# A nanobody against a DUF3253 domain-containing protein

The target is a DUF3253 domain-containing protein from leotiomyceta, possibly a single domain of it: MEEPRDILYSHLSNLLNTREYPKTICPSEVARALSRSDLDLLHAESWRDTMPSIRELVWAMRDAGEVEILQKGEVLENDVGLEQIKGPIRARKTQP

The starting nanobody, numbered sequentially along its chain, is: EVQLVESGGGLVQAGGSLRLSCAASGSISSIYVMGWYRQAPGKQRVVVASITRDGRINYSNSVKGRFTISRDNAKNTVYLQMNSLKPEDTAVYYCWLADYNVRNYWGQGTQVTVSS

Co-folded model of the target and the binder:
Amino acid sequence: MEEPRDILYSHLSNLLNTREYPKTICPSEVARALSRSDLDLLHAESWRDTMPSIRELVWAMRDAGEVEILQKGEVLENDVGLEQIKGPIRARKTQP
Amino acid sequence: EVQLVESGGGLVQAGGSLRLSCAASGSISSIYVMGWYRQAPGKQRVVVASITRDGRINYSNSVKGRFTISRDNAKNTVYLQMNSLKPEDTAVYYCWLADYNVRNYWGQGTQVTVSS
């Protein structure tokens, strides 16, 4: 239990898989779903501490082709990086 | 942590081919995806190709049909076969790895230059 390797990915993937397309999720939904045990294993004092990691994971999943990222209702171009974005984002699974 | 060791790159004439490789070592049991980004002069670093642990492959539109990513799971090594190279493929190519816990790792980059 000291080295949880996919806590964030598992929560994010589950939420993405259960959200009916074309609906989106907010990264904070993943953070708020973490249990106290999850937070302890991630060495986080609160769910807010996990937000940067979840955002980075969302971008990695986009670059892997698993999700698309939206801002203000529009899908972001693939060449838009995490460091270029200000404000809230949404994500959803890509369709085959 | 994770170490990425890249090889390949160089100067080639348009229409030619190059093969890049990148080996991952260290704490690699949590690898989610490996792949390649490139950065042309004055441009942002952008994804070129990726392959997930379960074998899902993604390419940018600009390289589809010309580039092939593959992976040797036994060696934790990813390859990028680049065929039909064009001058616009000139860039620094970076090996990239992301783990399931969001950490991104980058190689030092290798220059690919395609002359007309």

All structures here are computed, and each effect on binding is a prediction rather than a measurement.

## D99T

D99 lies in CDR3 of the starting binder, which has no reliable modelled position on the target. Upon its replacement by threonine, the complex is predicted to form far more readily, and this mutant becomes the working design. T99 makes no lasting target contact, so the benefit is probably indirect, perhaps through loop shape or the removal of a negative charge.

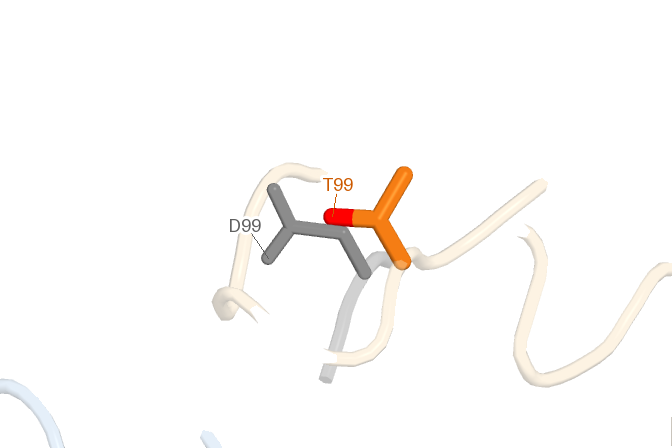
D99T, with no target residue near enough to draw; close-ups show old side chains in gray, new ones in orange and target residues in blue. Here and below, any dashes link polar atoms that lie close in one sampled model; a bond that most other predictions lack is treated as absent in the text.

## S50I + N101K

S50 in CDR2 hydrogen-bonds to the backbone of target D63, and N101 in CDR3 rests against target R5. Carrying both replacements, the binder is predicted to interact far more weakly than the working design. No dependable pose remains. Isoleucine cannot make serine's bond, and lysine brings like charge toward an arginine; either could be responsible.

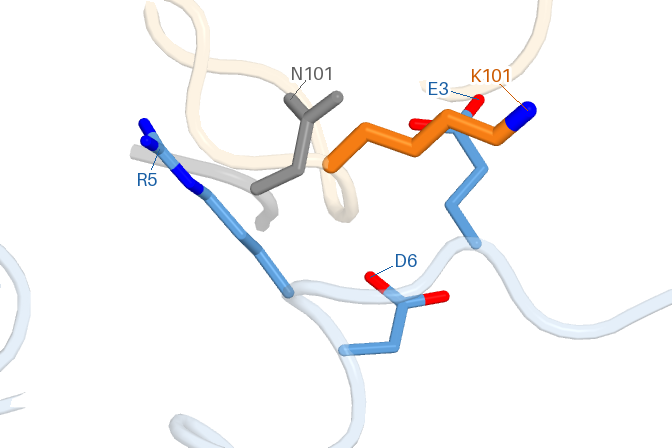
N101K laid onto the earlier pose, near target E3, R5 and D6.

## R56N + N101T

R56 in CDR2 lies against target E66, and N101 against target R5. With asparagine and threonine there, the modelled binder grips the target worse. T101 still meets R5, but the shorter, neutral N56 only grazes E66, which may cost a favorable attraction.

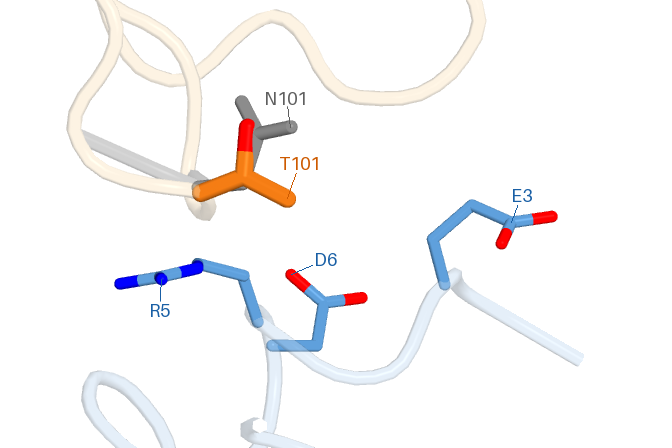
N101T near target E3, R5 and D6.

## R56Y + N101E

The same two residues, touching target E66 and R5, become tyrosine and glutamate. If these replacements are made, predicted binding is poorer. Y56 lies against target G65 and E66 and bonds to the G65 backbone, while E101 hardly reaches R5. The extra hydrogen bond apparently cannot offset the changes in charge or fit.

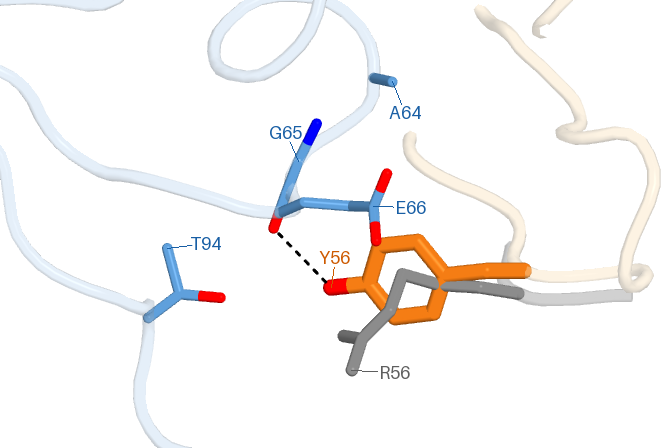
R56Y beside target A64, G65, E66 and T94.

## S30Y + T52Y

S30 in CDR1 has no persistent target contact, and T52 in CDR2 just brushes target A64. Upon their replacement by tyrosines, the complex is expected to form far less readily. The binder has no settled position, possibly because one or both rings are too bulky.

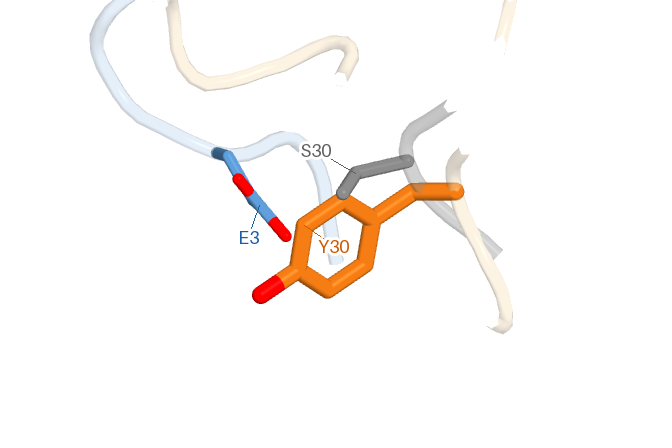
S30Y laid onto the earlier pose, near target E3.

## S30N + R56K

S30 stays clear of the target, whereas R56 touches target E66. Carrying asparagine and lysine instead, the binder forms a stronger predicted interaction and becomes the working design. N30 now reaches target R5, and K56 keeps a positive charge while skimming target A64, G65 and E66. The added contact may help, though neither replacement is tested alone.

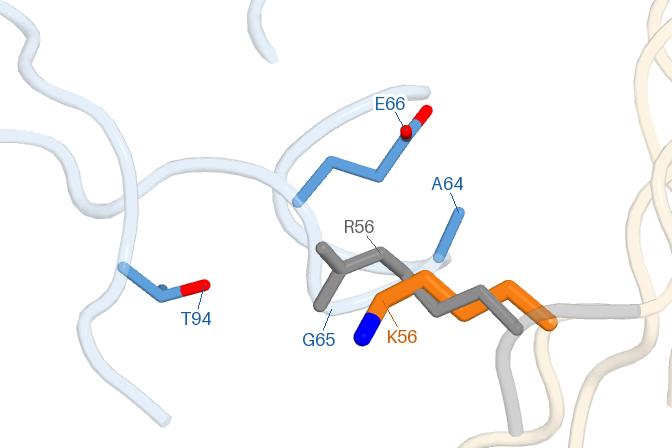
R56K beside target A64, G65, E66 and T94.

## R53F + A98F

R53 in CDR2 makes no sustained target contact, and A98 in CDR3 only grazes target A60. With phenylalanine at both, the modelled binder grips far better, and both replacements enter the working design. F98 spreads over E56, L57 and A60 of a target helix, although binder V102 loses its contact with E56. The ring plausibly covers nonpolar surface beyond alanine's reach. F53 has no steady contact, but may contribute indirectly.

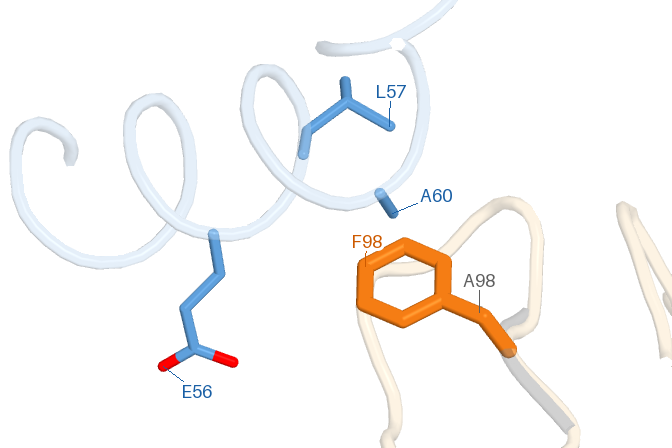
A98F beside target E56, L57 and A60.

## Y32L + S50D

Y32 in CDR1 nestles against target Y9, M61, A64 and E66 and hydrogen-bonds to E66; S50 bonds to the target D63 backbone. If they become leucine and aspartate, binding is likely to be far poorer. No reliable pose emerges. Leucine lacks both ring and hydroxyl, and aspartate puts negative charge near the acidic D63.

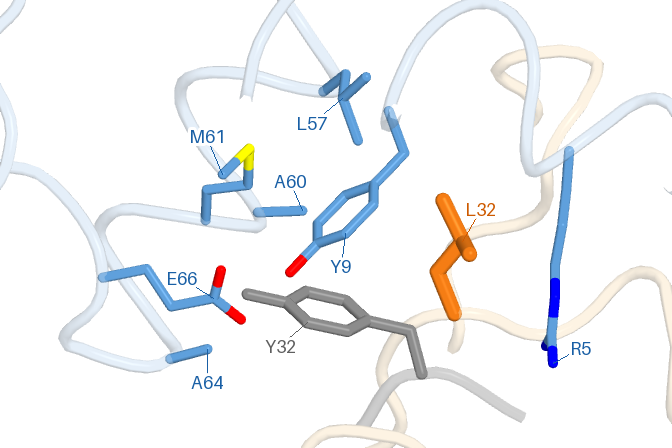
Y32L among target R5, Y9, L57, A60, M61, A64 and E66.

## Y32I + S50N

Y32 and S50, hydrogen-bonded to target E66 and D63 respectively, now become isoleucine and asparagine. Upon this change, the complex is predicted to form far less readily. The pose is again uncertain. Asparagine is neutral, so charge repulsion cannot explain this mutant; extra bulk at 50 or loss of the tyrosine could.

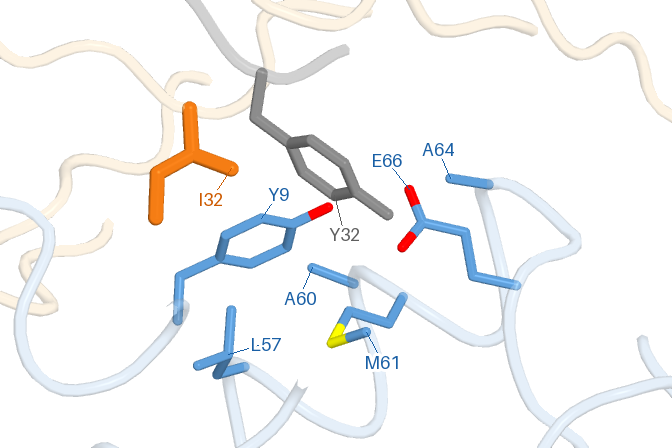
Y32I among target Y9, L57, A60, M61, A64 and E66.

## Y32G + N104Y

Y32 covers the target patch around Y9 and M61, while N104 in CDR3 lightly touches target E56. Carrying glycine and tyrosine, the binder has a far weaker predicted interaction. It finds no clear placement. Glycine removes a whole interface side chain, a likely cause, although Y104 may also interfere.

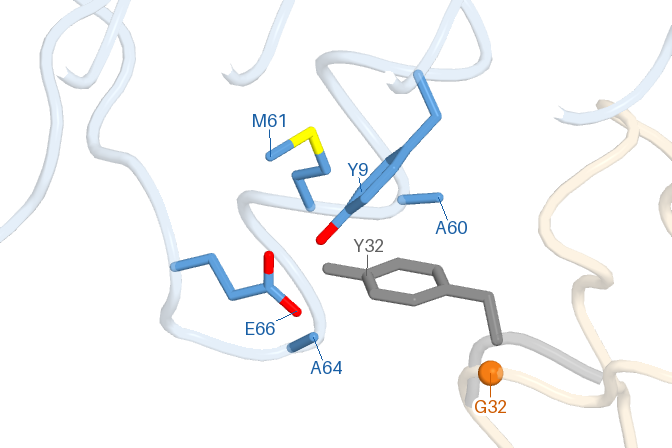
Y32G near target Y9, A60, M61, A64 and E66.

## Y32W + T52N

Y32 supplies the bond to target E66, and T52 brushes target A64. With tryptophan and asparagine, the modelled binder grips far worse. W32 contacts target Y9, A60, M61 and A64, and N52 takes over bonding to E66. However, binder K56 loses target G65 and binder W96 loses target D63, suggesting that the larger residues disturb the surrounding fit.

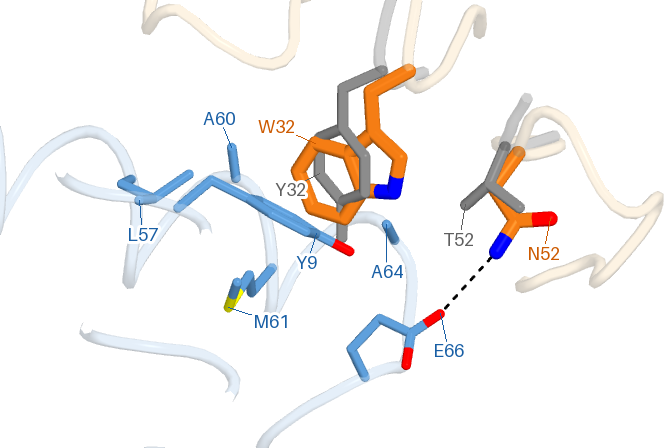
Y32W + T52N with target Y9, L57, A60, M61, A64 and E66.

## N101S

In the working design, N101 rests on target R5, and their backbones share a hydrogen bond. If serine is substituted, binding is likely to be comparable, and the working design keeps N101. S101 preserves both interactions, so the asparagine amide appears dispensable.

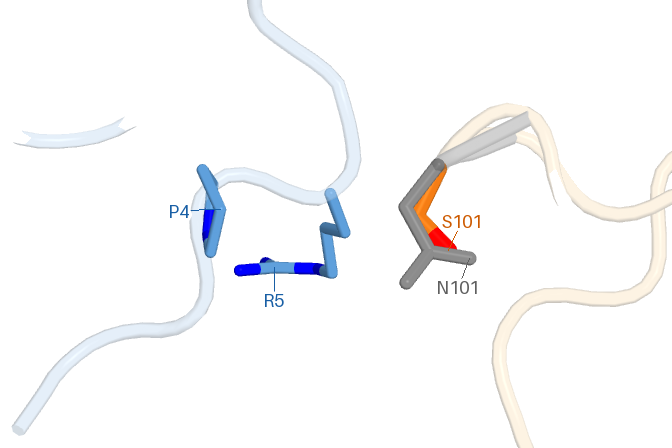
N101S beside target P4 and R5.

## Y100W + N101D

Y100 in CDR3 leans on target Y9, and N101 holds target R5. Upon replacement by tryptophan and aspartate, the complex is expected to form less readily. W100 reaches target R5, D6 and Y9, and binder K56 trades packing against target G65 for a bond to its backbone. D101 barely meets R5 and loses the backbone bond, which may outweigh the ring's wider coverage.

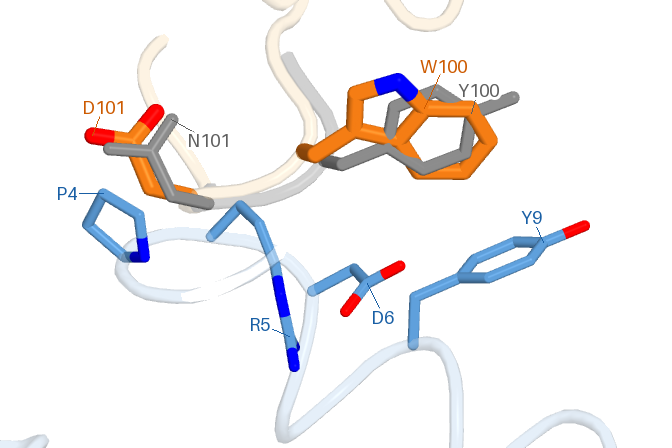
Y100W + N101D with target P4, R5, D6 and Y9.

## K56R + N101S

K56 lies against target G65 and E66, and N101 against target R5. Carrying arginine and serine, the binder forms a predicted interaction that about matches that of the working design, which stays unchanged. S101 retains its R5 contacts, while R56 only skims E66. Since N101S alone changes little, either basic residue seems acceptable at 56.

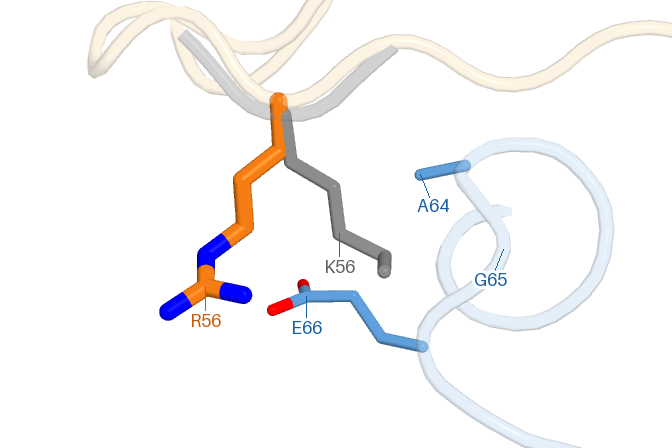
K56R beside target A64, G65 and E66.

## N58K + N104P

N58 in CDR2 bonds to the target D63 backbone and contacts target A64 and G65; N104 grazes target E56. With lysine and proline, the binder is predicted to grip far worse. No trustworthy pose results. Lysine may be too long to reproduce the bond, and proline may distort CDR3.

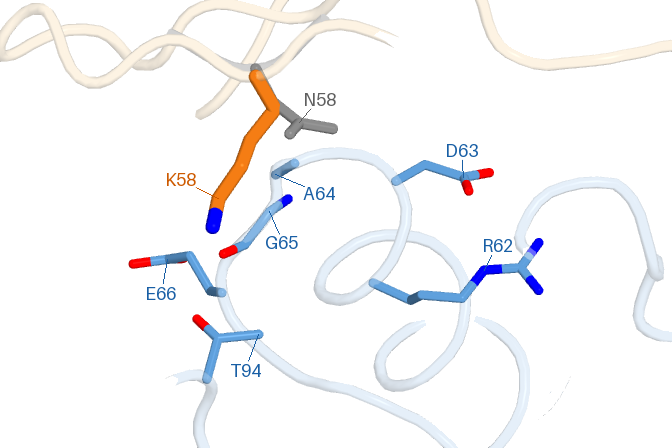
N58K laid onto the earlier pose, near target R62 through E66 and T94.

## Y32R + N101L

Y32 contacts target Y9, M61, A64 and E66, and N101 bonds to the target R5 backbone. If they become arginine and leucine, binding is likely to be far poorer. The model gives no firm placement. Arginine could pair with E66 but probably suits the nonpolar neighbors badly; leucine's share in the loss is unknown.

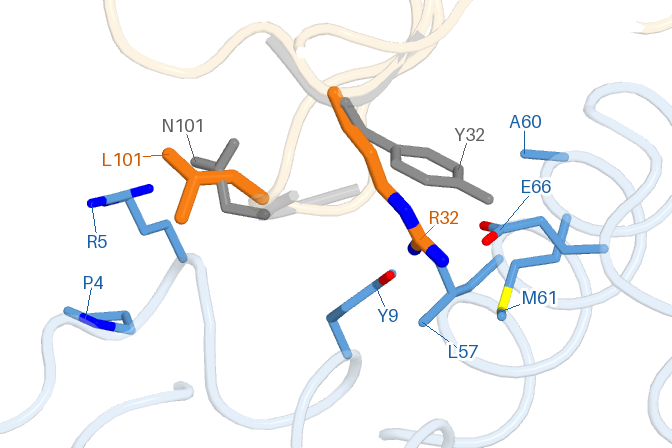
Y32R + N101L laid onto the earlier pose, with target R5, Y9, M61 and E66 among the neighbors.

## F98W + N101E

F98 covers target E56, L57 and A60, while N101 holds target R5. Upon replacement by tryptophan and glutamate, the complex is predicted to form far less readily. W98 bonds to target D63 but leaves L57, and E101 touches R5 without the backbone bond. Binder Y32 gains target A60 and binder V102 gains target E56. Meanwhile binder K56 loses target G65, binder W96 loses A60, and binder N58 loses its D63 bond. The interface appears to shift into a poorer fit.

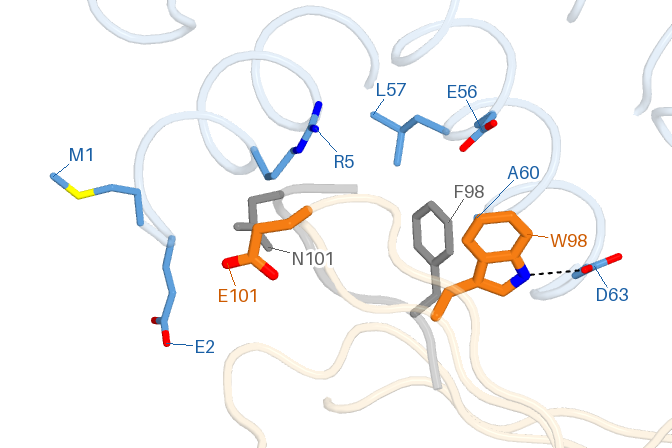
F98W + N101E with target residues including R5, E56, L57, A60 and D63.

## Y32F + S50D

The Y32 hydroxyl can account for the bond to target E66, and S50 bonds to the target D63 backbone. Carrying phenylalanine and aspartate, the binder has a far weaker predicted interaction. No reliable pose survives despite the retained ring, implicating the missing hydroxyl, the aspartate, or both.

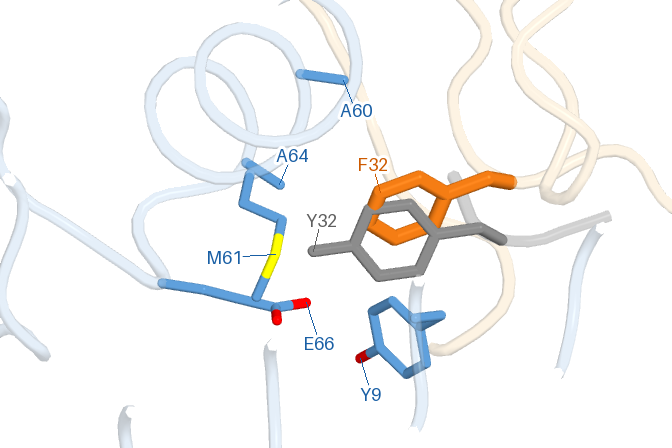
Y32F among target Y9, A60, M61, A64 and E66.

## What the target asks of a binder

The best design carries S30N + R53F + R56K + A98F + D99T and is predicted to bind far better than the start, with a well-defined interface: EVQLVESGGGLVQAGGSLRLSCAASGSISNIYVMGWYRQAPGKQRVVVASITFDGKINYSNSVKGRFTISRDNAKNTVYLQMNSLKPEDTAVYYCWLFTYNVRNYWGQGTQVTVSS

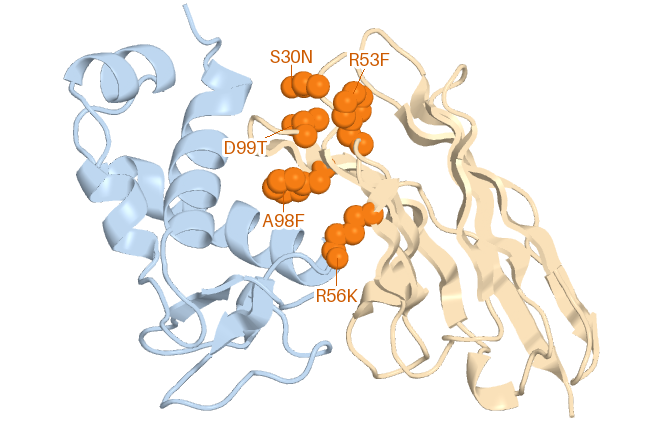
The final complex, with the target pale blue, the binder pale orange and side chains that differ from the start as orange spheres.

The predictions favor aromatic cover for the target's helices: binder Y32 on Y9, M61 and A64 with a bond to E66, F98 on E56, L57 and A60, and Y100 on Y9. They favor compact hydrogen-bonding residues, S50 and N58, at the backbone of target D63. Binder Y37, V47 and W96 also meet D63, but are never varied.

At the edges, the predictions favor lysine or arginine at binder position 56 near target E66, and asparagine at 30 and asparagine or serine at 101 near target R5. Away from direct contact, they strongly prefer threonine to aspartate at 99.

They discourage replacing Y32 or S50, enlarging the rings at 32, 98 or 100 to tryptophan, and placing an acid at 101 simply because R5 is basic. These warnings all come from paired replacements, so the cost of each individual change remains uncertain.